# Designing a minibinder against a Beggiatoa acetyltransferase

An exposed β-strand poses a two-part chemical problem. Its backbone amides and carbonyls need hydrogen-bond partners in the right geometry, while the side chains around it need surfaces that match their shape and charge. Here the strand belongs to an acetyltransferase, N-acetylglutamate synthase from Beggiatoa, and lies beside a helix bearing both hydrophobic and acidic residues.

The target sequence, which may be one domain of the enzyme: MAFISVAEPDDLSRIQRLLIDCHLPFEDLTPAHLQRFWVVKQGLTCIASIGLEEWGDIGLLRSLAVRFPHRNNDLASELVDMAELYAKDQKLKALYLLTTTAVAFFSKRHYQLITRENFPEVLKQTAEFHSLCPATAVCMWKPL

The starting minibinder, 66 residues long: MEYARLETELGSVVVPVEELAKIAKARPGERVELRDENGKLVALYLAGEPVWVEVRGKFYRLPKNN

Backbone model:
Amino acid sequence: MAFISVAEPDDLSRIQRLLIDCHLPFEDLTPAHLQRFWVVKQGLTCIASIGLEEWGDIGLLRSLAVRFPHRNNDLASELVDMAELYAKDQKLKALYLLTTTAVAFFSKRHYQLITRENFPEVLKQTAEFHSLCPATAVCMWKPL
Amino acid sequence: MEYARLETELGSVVVPVEELAKIAKARPGERVELRDENGKLVALYLAGEPVWVEVRGKFYRLPKNN
């Protein structure tokens, strides 16, 4: 059906547009982030993305976005699979994330709840951690 | 190293020609890991529609029709 591939430098503005349209944080993205962003493109349009921030031997998933989710609801799972494959290739020990809307989705993929207090301190420094409302955002994680 | 250009409606990628066997064998619904000559993951192919392949200026589909 599709290729999920590493973002190219020219994709920065296209990824930002996707994130804006999906109401996700986008303003901290740099070309360096794109080395660990994976995308699905249709022509010049980015229709889906996921990002990974590496912090030592752990990762922070971010920016999971899919346009037209009722047509593309399998893409989110496949994007998470791509990021997990990369993380395993890099010998990361665990993946972490924050979400307001996707708790059930990540739970089905074996991510577990973790309190904000127990969330890794190094990840609390990230723009992603600060961009989501503490009252509604849920912290989750998965050992690899 | 010889490379193939692969194209679908939802994306394109360049891979070593050795990776074409993975695509030819893929069944609909399978995920195929595509890697470069150093083993680095460069793409995930989500099988379900034929892929257009270009090698040395020649074009064909994989998997081939019955």

Every structure and every effect on binding described here is computed, not measured.

In the starting model, binder L44 and L46 pair their backbones with target I4 and A2. Binder L6, T8, V13, L34, Y45 and V51 gather around target F3. Along the target's helix, binder L41 covers M82 and L85, while binder R31 forms salt bridges with E78 and D81, and binder R35 with D89.

Each variant is built on the current lead, the best design so far, and compared with it. Substitutions are always in the binder.

## The strand pairing and its borders

With G11→D, the interaction with the target is predicted to suffer. Binder G11, at the start of the second strand, makes a backbone hydrogen bond with target K41. Aspartate might seem a natural neighbour for lysine, but this contact uses the main chain, and glycine may allow a conformation that aspartate strains. The variant yields no reliable model of the complex.

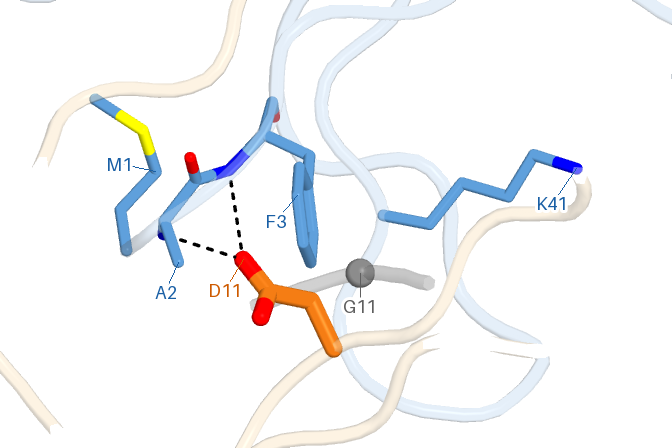
G11→D near target M1, A2, F3 and K41, with the old side chain in gray, the new one in orange and target residues in blue. Each close-up shows one of several predicted models, with close polar atoms joined by dashes; the discussion ignores those that don't recur across predictions.

The G48→M variant is expected to bind far less strongly than the current lead. Binder G48 sits in a loop and only grazes target M1. With methionine, the placement of the binder becomes uncertain. So light a contact does not explain the loss, though the loop may need glycine's flexibility.

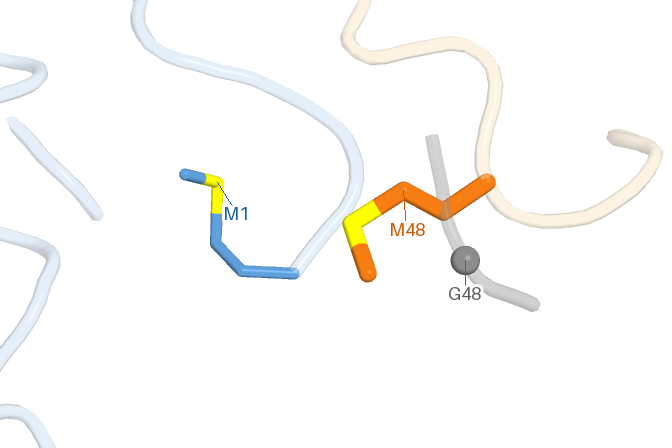
G48→M beside target M1.

With L44→M, predicted affinity falls. Binder L44, in the fourth strand, hydrogen-bonds to the backbone of target I4 and rests its side chain against I4 and M82. Methionine is also hydrophobic, but longer and more flexible, and no convincing complex emerges. Branched leucine probably fits better between the target's strand and helix.

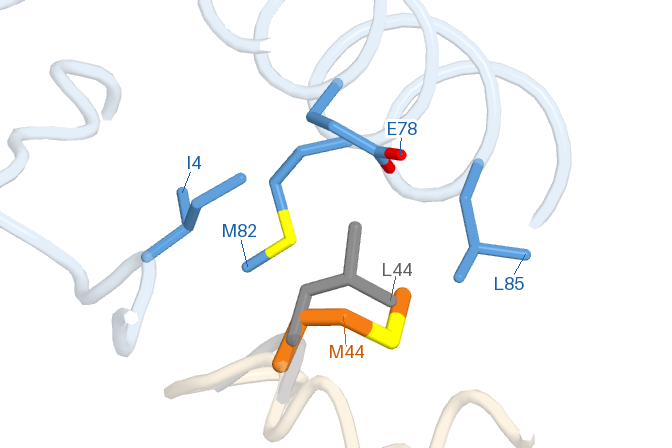
L44→M among target I4, E78, M82 and L85.

After R35→K, modelled binding is sharply reduced. Binder R35, in the third strand, forms the salt bridge with target D89. Lysine keeps the charge, yet the variant has no well-defined binding position. Arginine's longer reach and flat guanidinium, which can offer a carboxylate two hydrogen bonds, may be what matters.

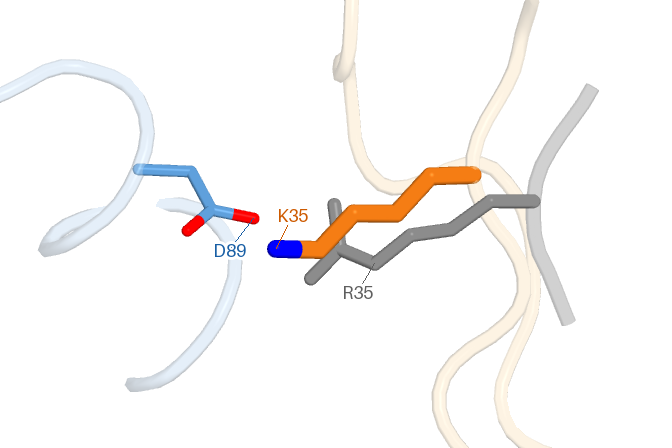
R35→K and target D89.

## Around the target's F3

The T8→S substitution is predicted to weaken the interaction. Binder T8 lies against target F3 from the first strand, whereas the serine variant cannot be placed with confidence. Serine keeps the hydroxyl but lacks the methyl group, so it plausibly offers the ring less surface and supports the strand less well.

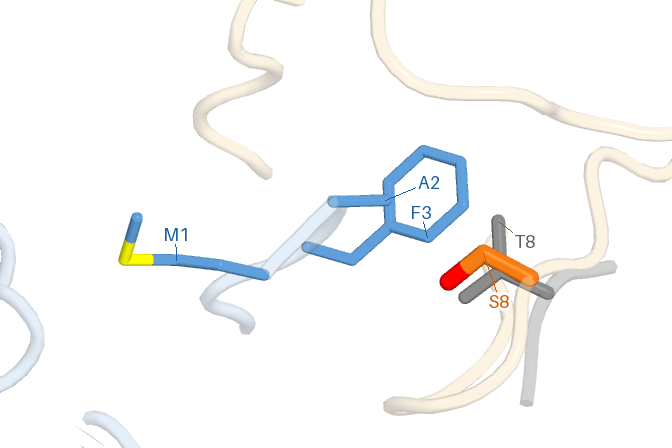
T8→S near target M1, A2 and F3.

A variant combining E7→L, V42→T and A43→F is expected to bind much more weakly than the current lead. Binder E7, in the first strand, brushes target F3. In the fourth, binder V42 lightly touches target I4, S5, V6 and M82, and binder A43 sits against S5. No dependable complex results. Phenylalanine could crowd the paired strands, but its effect cannot be separated from the other two.

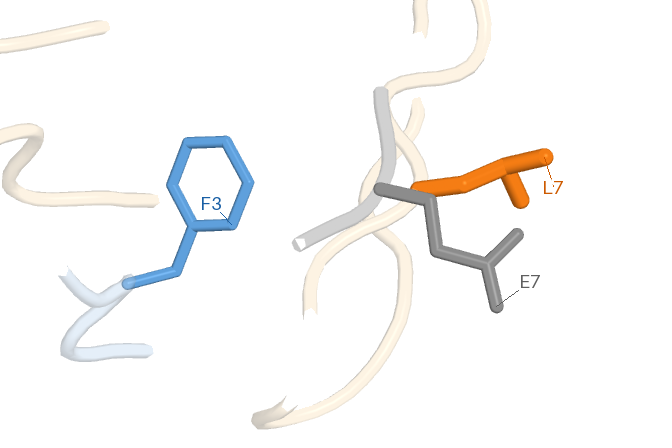
E7→L near target F3, with the variant laid onto the earlier design's pose.

With A43→G alone, computed affinity drops. The methyl group that binder A43 presents to target S5 is gone, and the binding arrangement becomes uncertain. Glycine also favors strands poorly, so both packing and backbone stability may suffer.

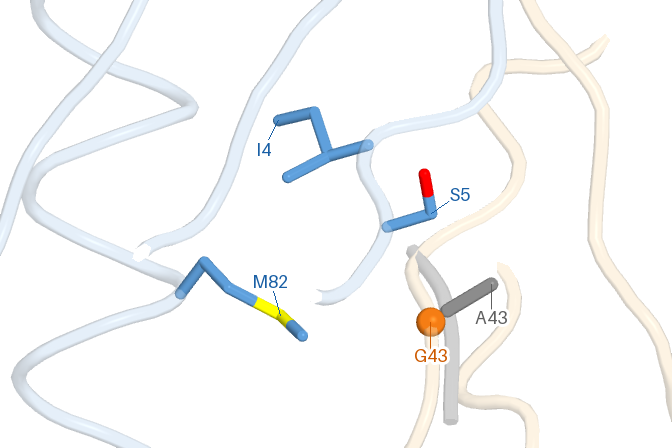
A43→G near target I4, S5 and M82.

Predicted binding after V13→I, E33→P and V42→Q together is reduced. Binder V13 meets target F3 from the second strand, E33 meets target L85 from the third, and V42 skirts the target's strand. The substitutions add bulk, restrict the backbone and introduce a polar group, respectively. Without a credible model of the complex, none can be singled out.

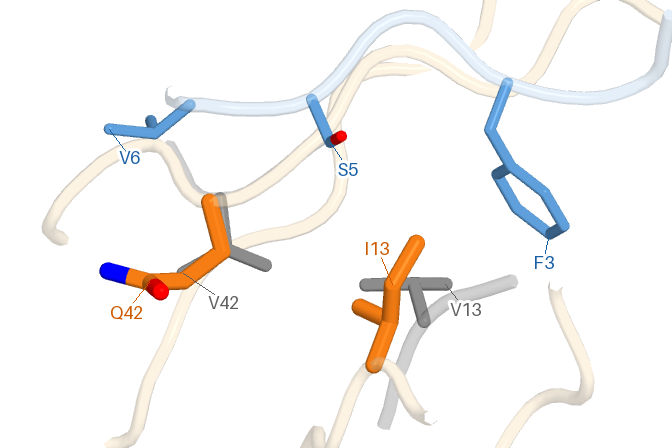
V42→Q and V13→I near target F3, S5 and V6.

## The loop facing the target's K41, and neighbouring strands

The interaction is predicted to benefit greatly from L10→N. Binder L10, in the loop between the first two strands, packs against target A2 and Q42 and makes a backbone hydrogen bond with F3. Asparagine instead lies against target F3 and V40, and bonds to the backbone of K41 through both its main chain and its side chain. Leucine cannot make that side-chain bond, which is a likely source of the gain.

The surroundings adjust too. Binder V42 now packs against target V6, and binder A43 against F3. Binder L6 leaves target F3, G11 gives up its bond to target K41, and R31 stops packing against target E78. This variant becomes the current lead.

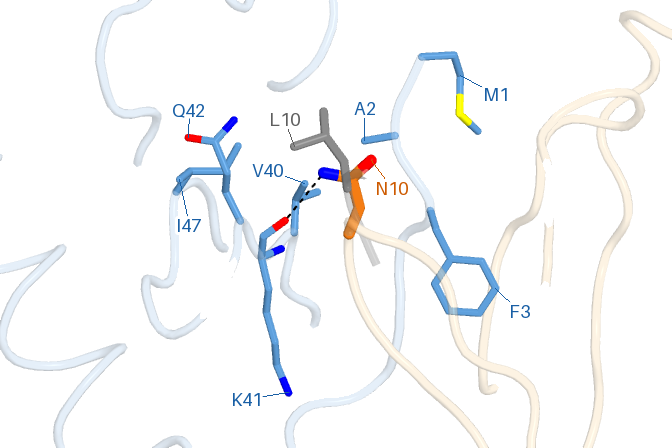
L10→N among target A2, F3, V40, K41 and Q42.

The variant carrying E9→K, R31→H and R35→P is expected to bind far less strongly than this new lead. Binder E9 only skims target K41, Q42 and G43 from the loop, while binder R31 and R35 form salt bridges with target D81 and D89. The variant finds no clear binding position. Giving up both arginines and placing a positive charge near target K41 could each contribute.

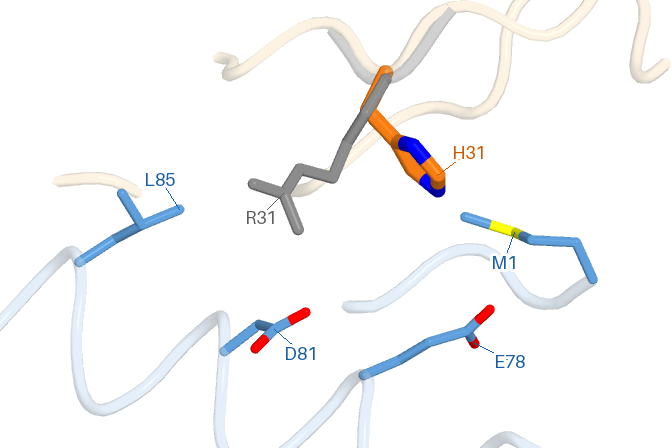
R31→H near target E78, D81 and L85, with the variant laid onto the earlier design's pose.

With S12→H, predicted affinity falls steeply. Binder S12, in the second strand, makes only glancing contact with target F3, S5 and E8. With histidine, the complex is no longer reliably modelled. The ring may be too large here, although such light contacts leave the cause open.

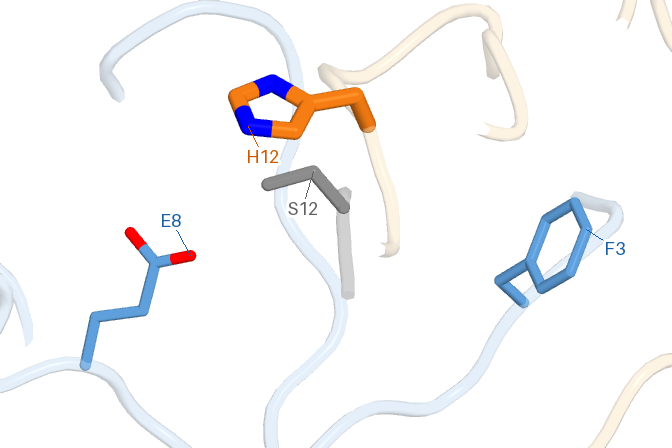
S12→H near target F3 and E8.

## The binder's body and the face along the target's helix

After V55→A, modelled binding improves. Neither valine nor alanine at this position in the binder's fifth strand makes steady contact with the target, and elsewhere binder N10 loses its packing against target F3. The contacts do not explain the gain, which may arise within the binder's own fold. A55 joins N10 in the current lead.

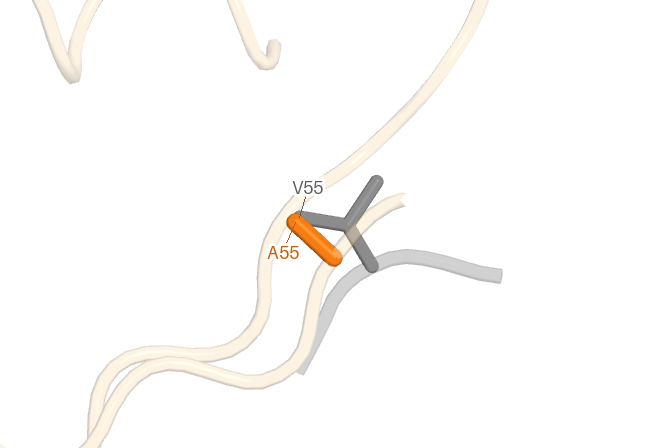
V55→A, with no target residue close enough to be drawn.

With R31→E, V42→E and L44→M combined, the interaction is predicted to suffer badly. In the current lead, binder R31 rests against target M1. Binder V42 packs against target V6 and bonds to its backbone, while binder L44 bonds to target I4 and covers M82. No trustworthy complex is obtained. L44→M was already unfavorable alone in the starting design, and glutamate at 31 may add repulsion from target E78 and D81.

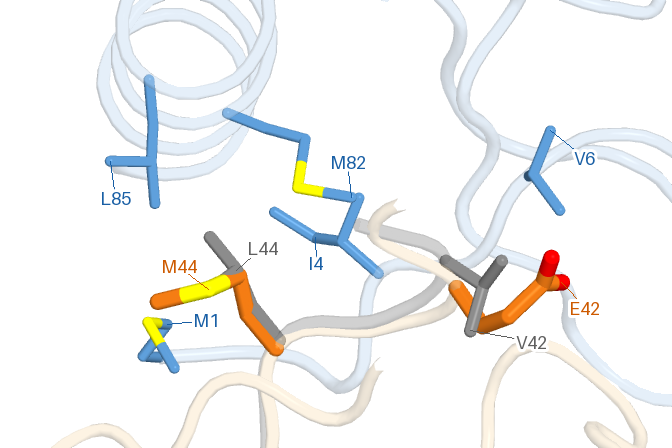
L44→M and V42→E near target I4, V6 and M82, with the variant laid onto the earlier design's pose.

The L41→M variant is expected to bind less strongly than the current lead. From its loop, binder L41 covers target M82, L85 and Y86. Methionine keeps the first two but loses Y86, while binder L44 picks up target M1. Leucine's branched end seems better suited to spanning this hydrophobic patch.

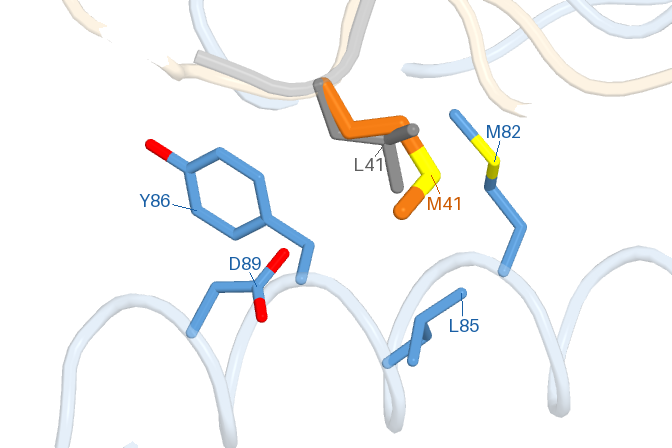
L41→M against target M82, L85, Y86 and D89.

With R35→L, V42→L and L44→K, computed affinity falls a long way. In the lead, these binder positions supply the salt bridge to target D89, packing and backbone pairing with V6, and contacts with I4 and M82. The variant cannot be docked convincingly. Losing the bridge and putting a charge on a hydrophobic surface are both plausible costs, but their shares are unknown.

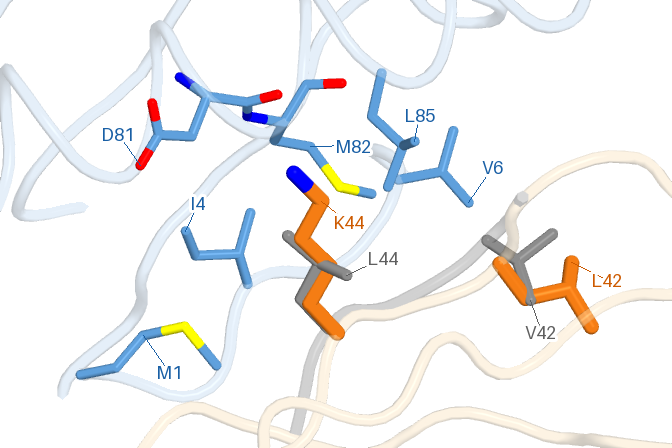
L44→K and V42→L near target I4, V6 and M82, with the variant laid onto the earlier design's pose.

## The target's N-terminus and the interface rim

Predicted binding after L46→Y is greatly reduced. In the current lead, binder L46 packs against target M1 from the fourth strand. Tyrosine touches target M1, A2 and E78 and makes a backbone hydrogen bond with A2, while binder L44 gains target L85. These added contacts do not account for the loss. The large, polar-tipped ring may fit awkwardly, and a more extensive contact need not be a more favorable one.

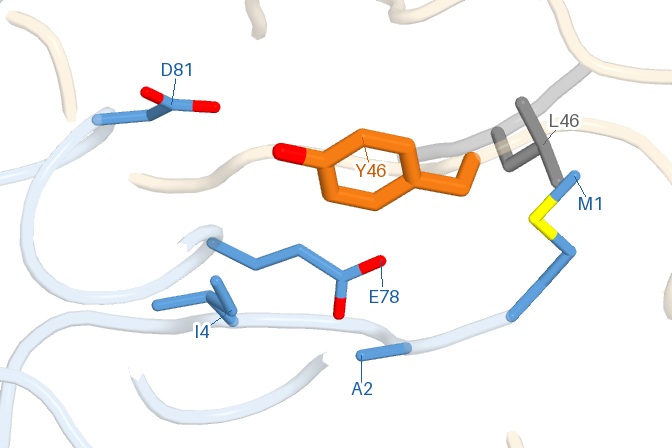
L46→Y among target M1, A2, I4, E78 and D81.

The interaction is predicted to benefit from L20→I, E33→P and E49→M together. Binder position 20, in a helix, has no steady target contact before or after. Proline at 33 keeps the packing against target L85 and removes a negative charge facing an acidic helix. Binder E49, in a loop, has no steady partner, whereas methionine lies against target M1 and A2. Elsewhere, binder N10 and L34 gain packing against target F3, and binder R31 against E78.

The new hydrophobic contact is an appealing explanation, but no variant isolates it. E33→P also appeared in an earlier, unfavorable combination, so its own effect is unresolved. All three substitutions enter the current lead.

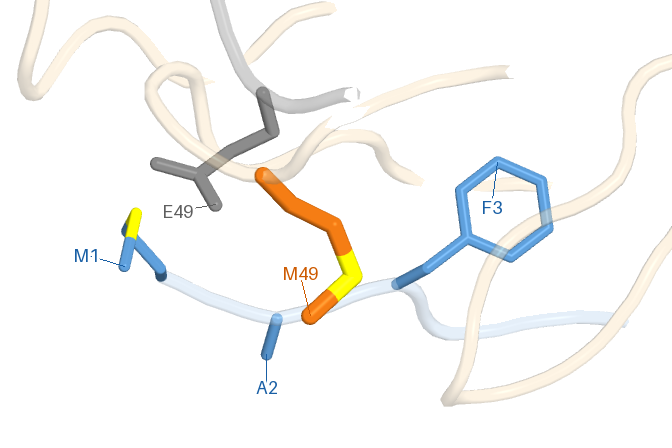
E49→M beside target M1, A2 and F3.

A variant with R35→P, A43→V and L46→A is expected to bind much less strongly than the current lead. Binder R35 bridges to target D89, and binder A43 fits against F3 and S5. Binder L46 now packs against target M1, A2 and E78 and bonds to the backbone of A2. The variant has no reliable bound arrangement. A lost salt bridge, crowding at 43 and a gap at 46 are all possible causes.

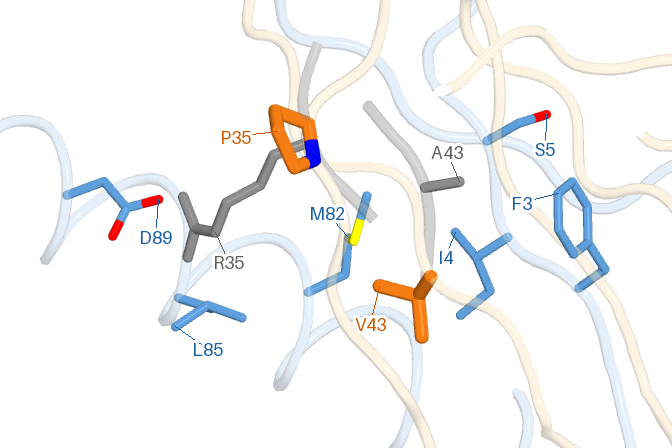
A43→V and R35→P near target F3, S5 and D89, with the variant laid onto the earlier design's pose.

With K40→P, predicted affinity declines. Binder K40, in a loop, brushes target Q35 and Y86, while proline makes no steady contact. Besides losing that light touch, proline may constrain the loop that positions binder L41.

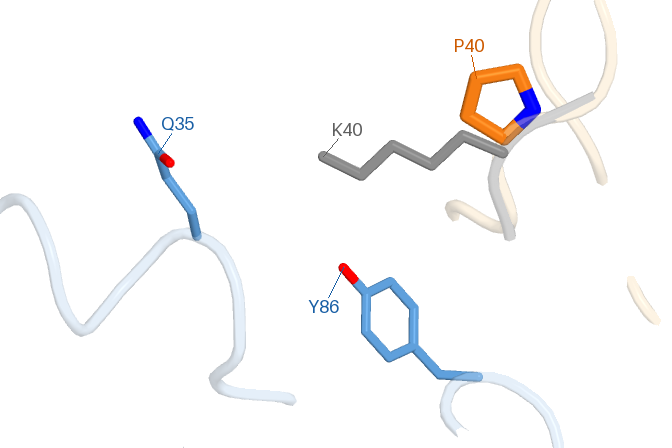
K40→P near target Q35 and Y86.

## What this target wants from a binder

The best design carries L10→N, L20→I, E33→P, E49→M and V55→A. It is predicted to bind far better than the starting design, and its interface is modelled with confidence.

Its sequence: MEYARLETENGSVVVPVEEIAKIAKARPGERVPLRDENGKLVALYLAGMPVWVEARGKFYRLPKNN

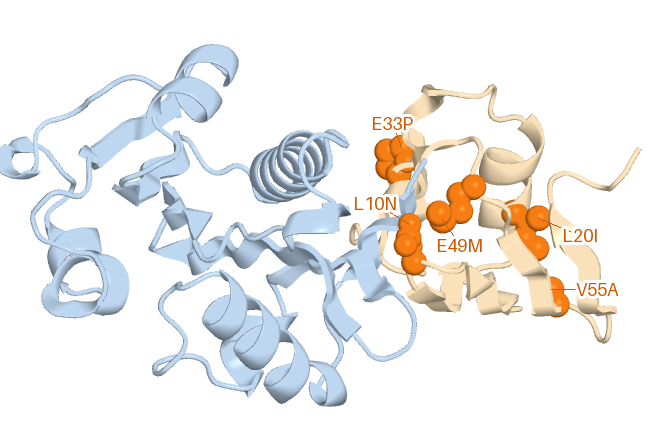
The whole final complex, with the target in pale blue, the binder in pale orange and side chains that differ from the start as orange spheres.

The predictions favor a binder strand whose V42, L44 and L46 pair with the backbone of target V6, I4 and A2. Leucine suits 44 and 46, and alanine suits 43. Target F3 is surrounded by binder T8, N10, V13, L34, A43 and Y45, with the short, polar N10 also bonding to the backbone of target K41.

Along the target's helix, the models favor leucine at binder 41 over M82, L85 and Y86, and arginine at 35 opposite D89. Binder R31 pairs with target E78 and D81, binder P33 meets L85, and binder M49 covers M1 and A2, though these choices are never tested singly. Away from the interface, alanine is preferred to valine at binder 55.

The predictions argue against replacing the binder's glycines with aspartate at 11 or methionine at 48, and against histidine at 12, tyrosine at 46 or proline at 40. Even modest changes call for caution: methionine at 41 or 44, lysine at 35, serine at 8 and glycine at 43 are each expected to weaken binding.